Designing a minibinder for a cupin type-2 domain protein

The target is a cupin type-2 domain-containing protein from Rhodobacterales.

Target sequence: MIRAAAALAVLWTGAAAADDSYPPLDVLLQTTTTILGQPIAYPGGQAQITAAIVTMQPGQKTGWHDHDAPLFAYILEGEITVDYGPHGTKTYRTGDALVEALGSRHNGENTGDAPMRLLAVFAGAEGTPNTVPE

Starting binder: DEALLARVKDPKDRRKLANLLQRKNRISKRLAAARDGSMSMKEIFWLEYRRAKIEGQIRAILNQ

A model of the two together, with the target as the first chain:
């Protein structure tokens, strides 16, 4: 069997079947666990979504805090390095998606030389704080 | 705010609800004004924390 010839014939037909009725999804993240491997659990009660853009200048820090609601974050531009204490550090850059630590203290810093912007989406509940500062 | 206050029959609870709504609105205005980056991340987190607790207190009154 000529592998290249058969693959081209079949693949070409598949590519030509592109349908413009609804574009395909580019999945950024699908997970049941946070960046620290904790199970994701939504708070009970009346659901409340909070979506916000966070901008941090070079050297700016969030301070130590944790979250009582799952936080999806997507880095729109720049970089942020998060100190998870005993769990080490991790740097996130443009195009990275994550679910942040739940109930574990962490401290973010823009360790780059340009502004960092991220989309933050909390899957929270009315009356439950999304962020608990130190 | 008038519609929420009308749902509460007890005068003491209605007064408490009015105070909570006023405090929530002041926090929301401060957070909106902070879009220019003049407020520290820590202050923003504490304002959001207080607003969420107030929302819980409002919900508790409205659900009794």
């Amino acid at each position: 069997m000529i592998r290249a010839a058969a693959a081209l014939a079949v693949l070409w037909t598949g590519a030509a079947a592109a349908d413009d009725s609804y574009p395909p999804l580019d999945v950024l993240l699908q997970t049941t666990t946070t960046i620290l491997g904790q199970p994701i659990a939504y708070p009970g009660g009346q659901a409340q979504i909070t979506a916000a853009i966070v901008t941090m200048q070079p050297g700016q820090k969030t301070g130590w805090h944790d979250h009582d609601a799952p936080l999806f974050a997507y880095i729109l531009e720049g970089e942020i390095t998060v100190d998870y204490g005993p769990h080490g550090t991790k740097t996130y850059r443009t195009g990275d998606a994550l679910v942040e630590a739940l109930g574990s203290r962490h401290n973010g810093e823009n360790t780059g030389d340009a502004p960092m912007r991220l989309l933050a989406v909390f899957a929270g509940a009315e009356g439950t704080p999304n962020t608990v500062p130190e | 705010d008038e519609a929420l206050l009308a749902r509460v029959k007890d005068p003491k609870d209605r007064r408490k609800l009015a105070n909570l709504l006023q405090r929530k609105n002041r926090i929301s205005k401060r957070l909106a004004a902070a879009r220019d980056g003049s407020m520290s991340m820590k202050e923003i987190f504490w304002l959001e924390y207080r607003r969420a607790k107030i929302e819980g207190q409002i919900r508790a009154i409205l659900n009794q």

Every structure and outcome here is a model prediction, not an experimental result.

In the binder's third helix, Met41 rests on the target's Gln60 and Thr62, and Lys53 on its Pro129. Is binding enhanced by histidine in place of Met41 and leucine in place of Lys53? No, predicted binding is diminished, and the starting design remains the baseline. The variant cannot be placed reliably. Histidine may be too polar and rigid to replace methionine.

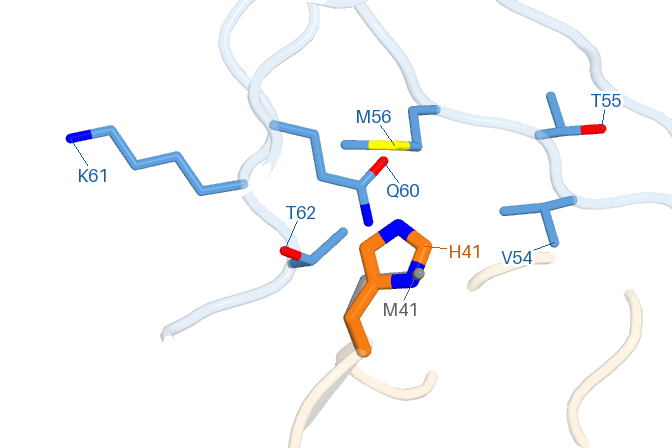
Histidine in place of Met41, overlaid on the earlier pose near Met56, Gln60 and Thr62, with the old side chain gray, the new orange and target residues blue. Here and below, any dashes link polar atoms that lie close in one sampled model; some don't hold up in repeat predictions, and the text doesn't count them.

Phe45 lies against the target's Thr62, His65, Thr131 and Pro133, while Glu55 grazes its Gln48 and Gly127. Do methionine in place of Phe45 and glutamine in place of Glu55 make a weaker binder? Not weaker; stronger, in the prediction, and this becomes the baseline. Met45 keeps the same partners, and Gln55 brushes the target's Glu126 and Gly127. A more flexible side chain may fit better, or removing a negative charge near Glu126 may help.

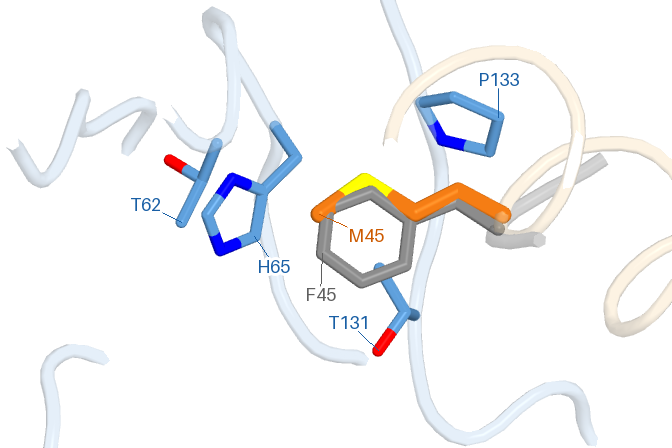
Methionine in place of Phe45, with target Thr62, His65, Thr131 and Pro133.

Met41 now touches the target's Met56, Gln60 and Thr62, Trp46 its Pro133, and Tyr49 its Pro129, Val132 and Pro133. Do tyrosine in place of Met41, threonine in place of Trp46 and valine in place of Tyr49 weaken or strengthen the grip? They weaken the predicted grip greatly, leaving no dependable pose. Losing two aromatic rings probably uncovers the target's nonpolar prolines.

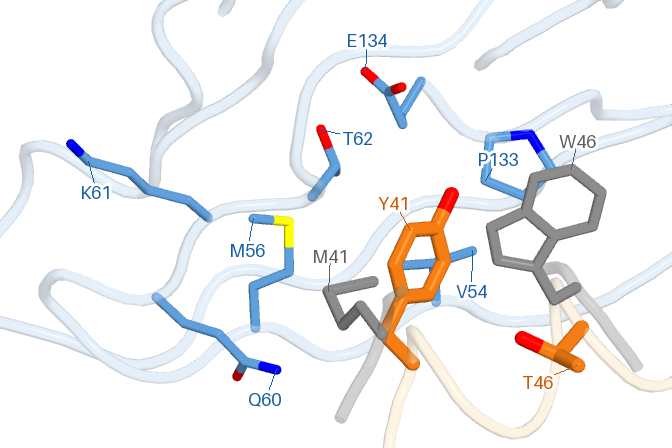
Tyrosine in place of Met41 and threonine in place of Trp46, near target Met56, Thr62 and Pro133.

Ala52 sits against the target's Pro129, and Arg59 meets its Gln46 and forms a salt bridge with its Glu126. How is binding affected by tyrosine in place of Ala52 and glutamine in place of Arg59? Very negatively, the model predicts. The binder's position becomes uncertain, perhaps because tyrosine needs far more room than alanine.

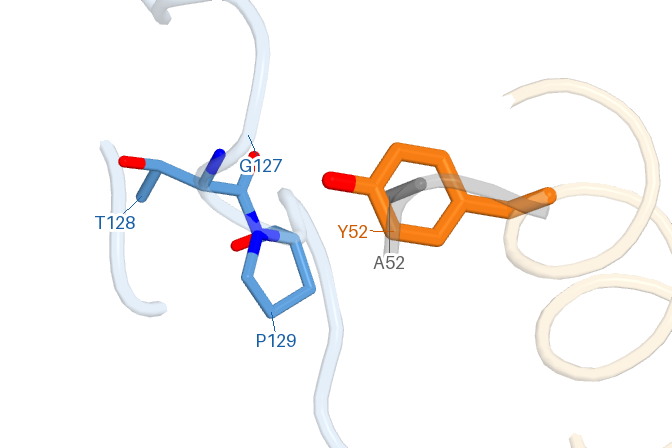
Tyrosine in place of Ala52, beside target Gly127, Thr128 and Pro129.

Tyr49 covers the target's Pro129, Val132 and Pro133, and Arg59 pairs with its Glu126. True or false: leucine in place of Tyr49 and glycine in place of Arg59 strengthen binding. False; predicted binding gets much weaker, with no trustworthy pose. Leucine lacks a broad ring face, and glycine may loosen the helix.

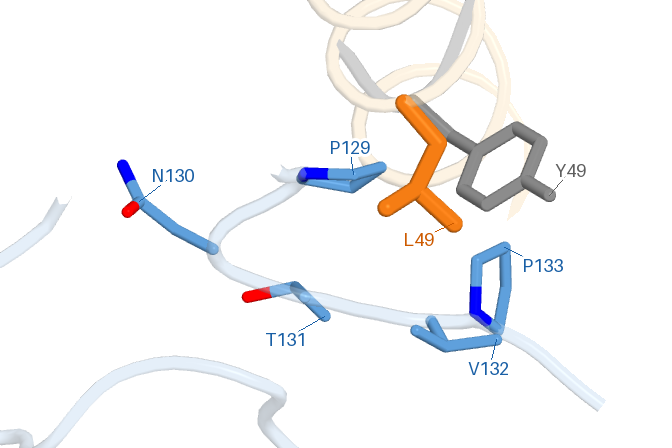
Leucine in place of Tyr49, overlaid on the earlier pose by target Pro129, Val132 and Pro133.

Lys42 only skims the target's Thr62, while Tyr49 spans its two prolines. Do aspartate in place of Lys42 and leucine in place of Tyr49 reduce affinity? Yes, predicted affinity falls sharply, and no clear complex emerges. The shared mutation casts suspicion on Leu49, although it is never tested alone.

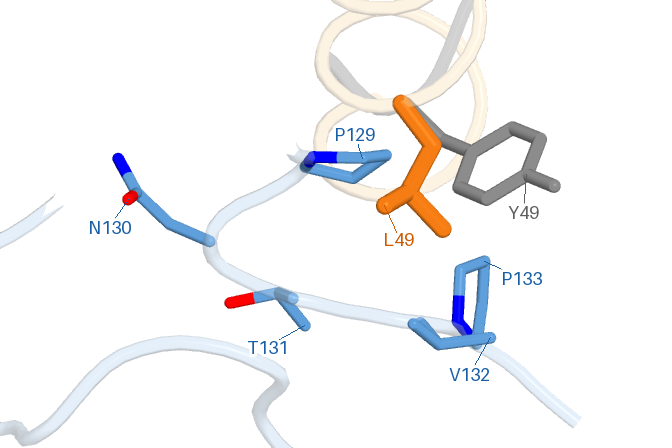
Leucine in place of Tyr49, laid onto the earlier pose near target Pro129, Thr131, Val132 and Pro133.

Met41 nestles against the target's Met56, Gln60 and Thr62, and Arg59 reaches its Gln46 and Glu126. Is binding enhanced by serine in place of Met41 and glutamine in place of Arg59? No, it is predicted to be greatly diminished. The docking is unreliable; serine is probably too small and polar to fill methionine's space.

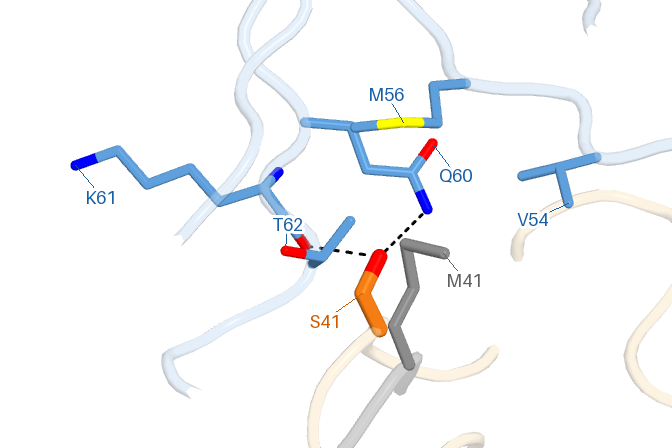
Serine in place of Met41, near target Met56, Gln60 and Thr62.

Lys42 lightly touches the target's Thr62, and Ile44 has no lasting contact. Do glutamine in place of Lys42 and valine in place of Ile44 make a weaker binder? Not weaker; the model expects a stronger one, and both mutations join the baseline. Gln42 hydrogen-bonds to the backbone of the target's Thr62, while Val44 stays out of contact. The new bond is a plausible, though not isolated, cause.

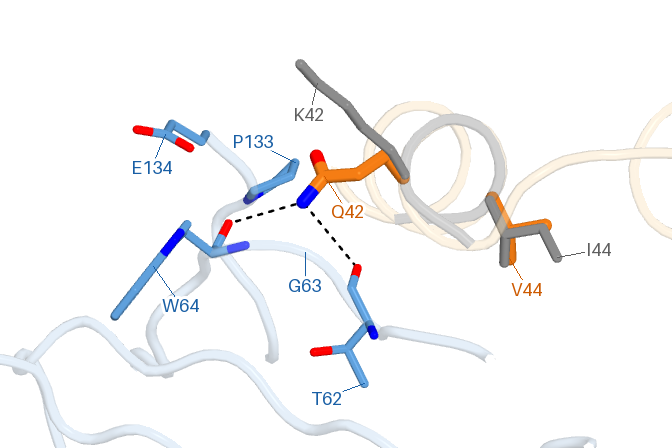
Glutamine in place of Lys42 and valine in place of Ile44, with target Thr62, Gly63 and Pro133.

Tyr49 and Ala52 both lean on the target's Pro129. Do lysine in place of Tyr49 and valine in place of Ala52 weaken or strengthen the grip? They weaken it severely in the model, which finds no convincing pose. Lysine brings charge to a nonpolar patch, and branched valine may crowd the proline.

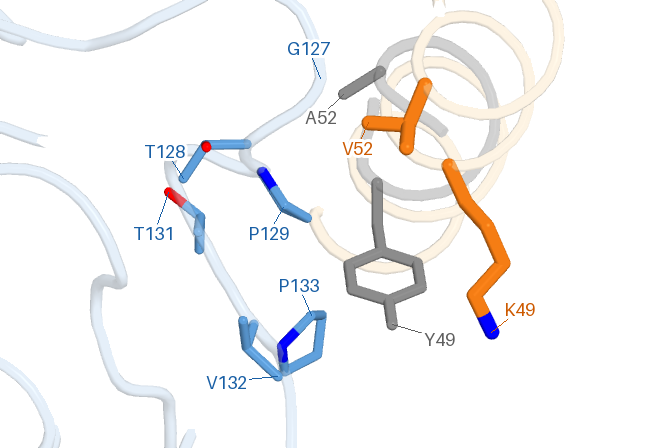
Lysine in place of Tyr49 and valine in place of Ala52, by target Pro129, Val132 and Pro133.

Ala52 abuts the target's Pro129, whereas Gln55 now has no regular partner. How is binding affected by methionine in place of both Ala52 and Gln55? Very negatively, by prediction, with the pose left in doubt. Even a flexible side chain may be too large at position 52.

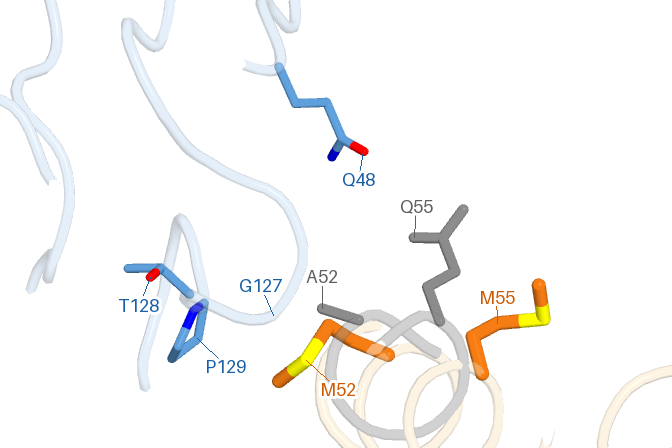
Methionine in place of Ala52 and Gln55, near target Gln48, Gly127 and Pro129.

Glu48 makes no consistent contact, Gly56 grazes the target's Gly127, and Arg59 meets its Gln46 and Glu126. True or false: aspartate in place of Glu48, alanine in place of Gly56 and leucine in place of Arg59 strengthen binding. True, predicted binding improves, giving a new baseline. Asp48 brushes the target's Asn130, Ala56 and Gln55 settle on its Gly127, and Leu59 lies against its Glu126. Met41, Met45 and Lys53 lose their packing against the target's Gln60, Thr62 and Pro129, respectively. The salt bridge appears dispensable here, and alanine may steady the helix while filling a small gap.

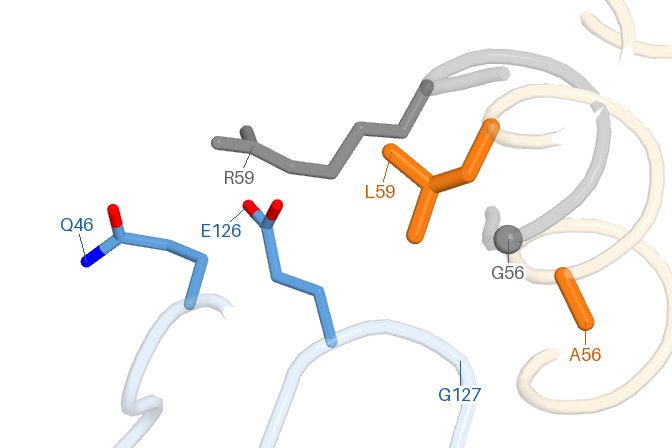
Leucine in place of Arg59 and alanine in place of Gly56, with target Gln46, Glu126 and Gly127.

Met41 contacts the target's Met56 and Thr62, Met45 its His65, Thr131 and Pro133, and Ala52 its Pro129. Do alanine in place of Met41, asparagine in place of Met45 and arginine in place of Ala52 reduce affinity? Yes, computed affinity drops steeply, and the binder finds no definite seat. Lost nonpolar surface and crowding at position 52 could both contribute.

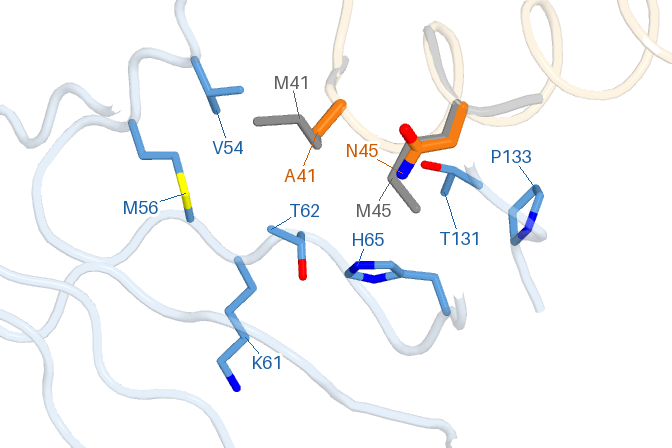
Alanine in place of Met41 and asparagine in place of Met45, overlaid on the earlier pose near target Met56, His65 and Pro133.

Gln42 now skims the target's Gly63 and Glu134, Trp46 covers its Pro133 and Glu134, and Ala56 meets its Gly127. Is binding enhanced by tyrosine in place of Gln42, glutamine in place of Trp46 and asparagine in place of Ala56? No, predicted binding is much diminished. Tyr42 finds no partner and Gln46 hardly reaches Pro133, while Met45 leaves the target's His65 and Leu59 its Glu126. Asn56 and Asp48 gain hydrogen bonds to the target's backbone at Gly127 and Asn130, but these apparently cannot repay the lost packing.

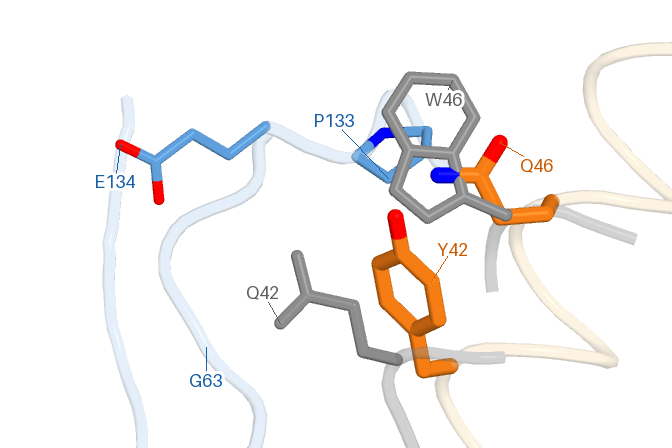
Tyrosine in place of Gln42 and glutamine in place of Trp46, with target Gly63, Pro133 and Glu134.

Met41 rests on the target's Met56 and Thr62, and Leu59 on its Glu126. Do asparagine in place of Met41 and histidine in place of Leu59 make a weaker binder? Yes, a far weaker one is predicted, without a settled pose. Polar asparagine is probably a poor partner for the target's methionine.

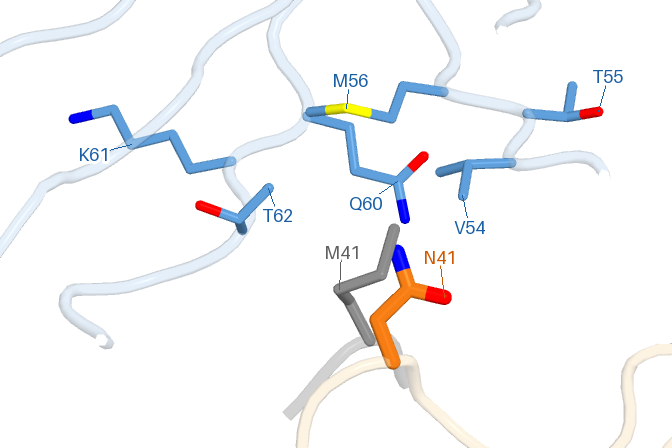
Asparagine in place of Met41, near target Val54, Met56 and Thr62.

Met41 touches the target's Met56 and Thr62; Leu47, Gln57 and the second helix's Lys16 have no stable contacts. Do arginine in place of Lys16, leucine in place of Met41, alanine in place of Leu47 and glutamate in place of Gln57 weaken or strengthen the grip? They strengthen the predicted grip, and all enter the baseline. Leu41 keeps both partners, the other three remain out of contact, and Gln42 gains a hydrogen bond to the backbone of the target's Lys61. Leucine seems to preserve the nonpolar fit, but no single mutation can take the credit.

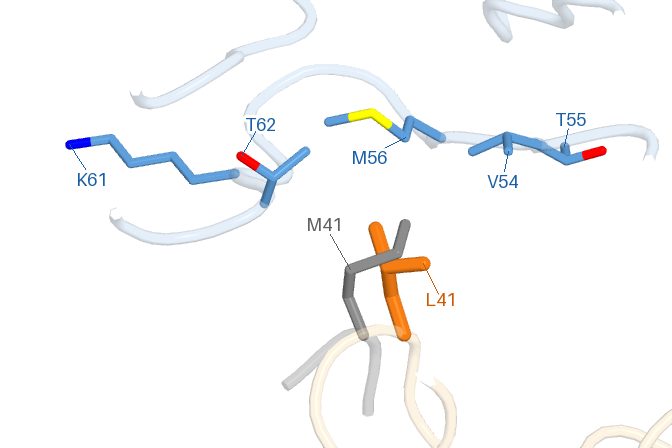
Leucine in place of Met41, with target Met56, Lys61 and Thr62.

Gln42 hydrogen-bonds to the target's backbone at Lys61 and Thr62, and Gln55 lies along its Glu126 and Gly127. How is binding affected by leucine in place of Gln42 and serine in place of Gln55? Very negatively, according to the model. Leu42 merely brushes the target's Pro133, and Ser55 its Gly127. Leucine's side chain cannot hydrogen-bond, and serine is probably too short.

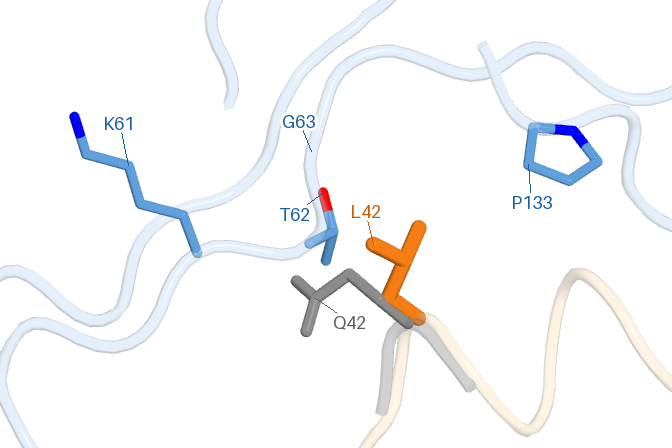
Leucine in place of Gln42, near target Lys61, Thr62 and Pro133.

Leu41 meets the target's Met56 and Thr62, Tyr49 its Pro129, Val132 and Pro133, and Lys53 just reaches its Pro129. True or false: valine in place of Leu41, tryptophan in place of Tyr49 and leucine in place of Lys53 strengthen binding. False; predicted binding gets far weaker, and no credible pose remains. Valine may be too short and tryptophan too bulky, despite being nonpolar.

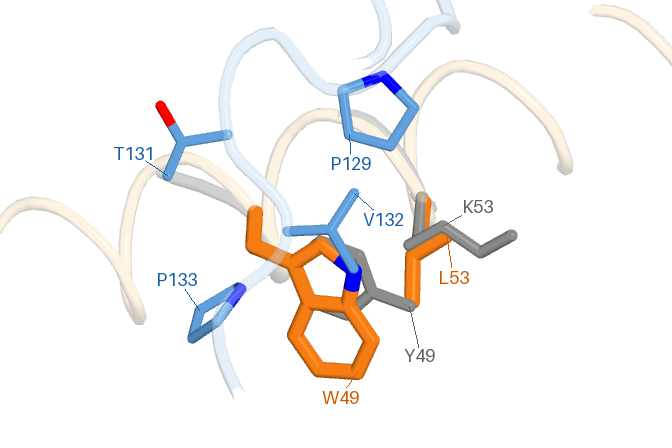
Tryptophan in place of Tyr49 and leucine in place of Lys53, by target Pro129, Val132 and Pro133.

The best design is the baseline that introduced Leu41. It is predicted to bind far better than the start, with a confidently modelled interface.

Final binder: DEALLARVKDPKDRRRLANLLQRKNRISKRLAAARDGSMSLQEVMWADYRRAKIQAEILAILNQ

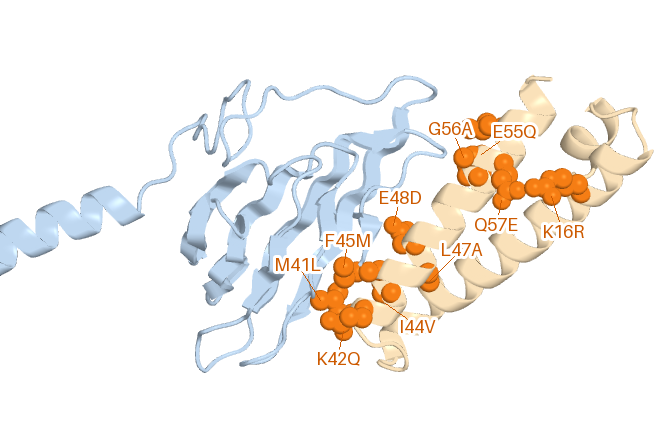
The final complex, with the target pale blue, the binder pale orange and side chains that differ from the start as orange spheres.

The predictions favor one helical face with closely fitted, mostly nonpolar side chains. Binder position 41 suits leucine or methionine against the target's Met56 and Thr62, and position 45 suits methionine against its His65 and Pro133. Trp46 and Tyr49 supply rings over the target's stretch from Pro129 to Glu134. Alanine fits at 52 and 56, where the helix passes the target's Pro129 and Gly127. Glutamine at 42 bonds to the target's backbone at Lys61 and Thr62, while Gln55 and Leu59 lie against its Glu126 without needing a salt bridge.

Because mutations always come in groups, the cautions are inferences. The predictions argue against polar, aromatic or short residues at 41, anything larger than alanine at 52, replacing Trp46 or Tyr49, and giving up the hydrogen bonds of Gln42.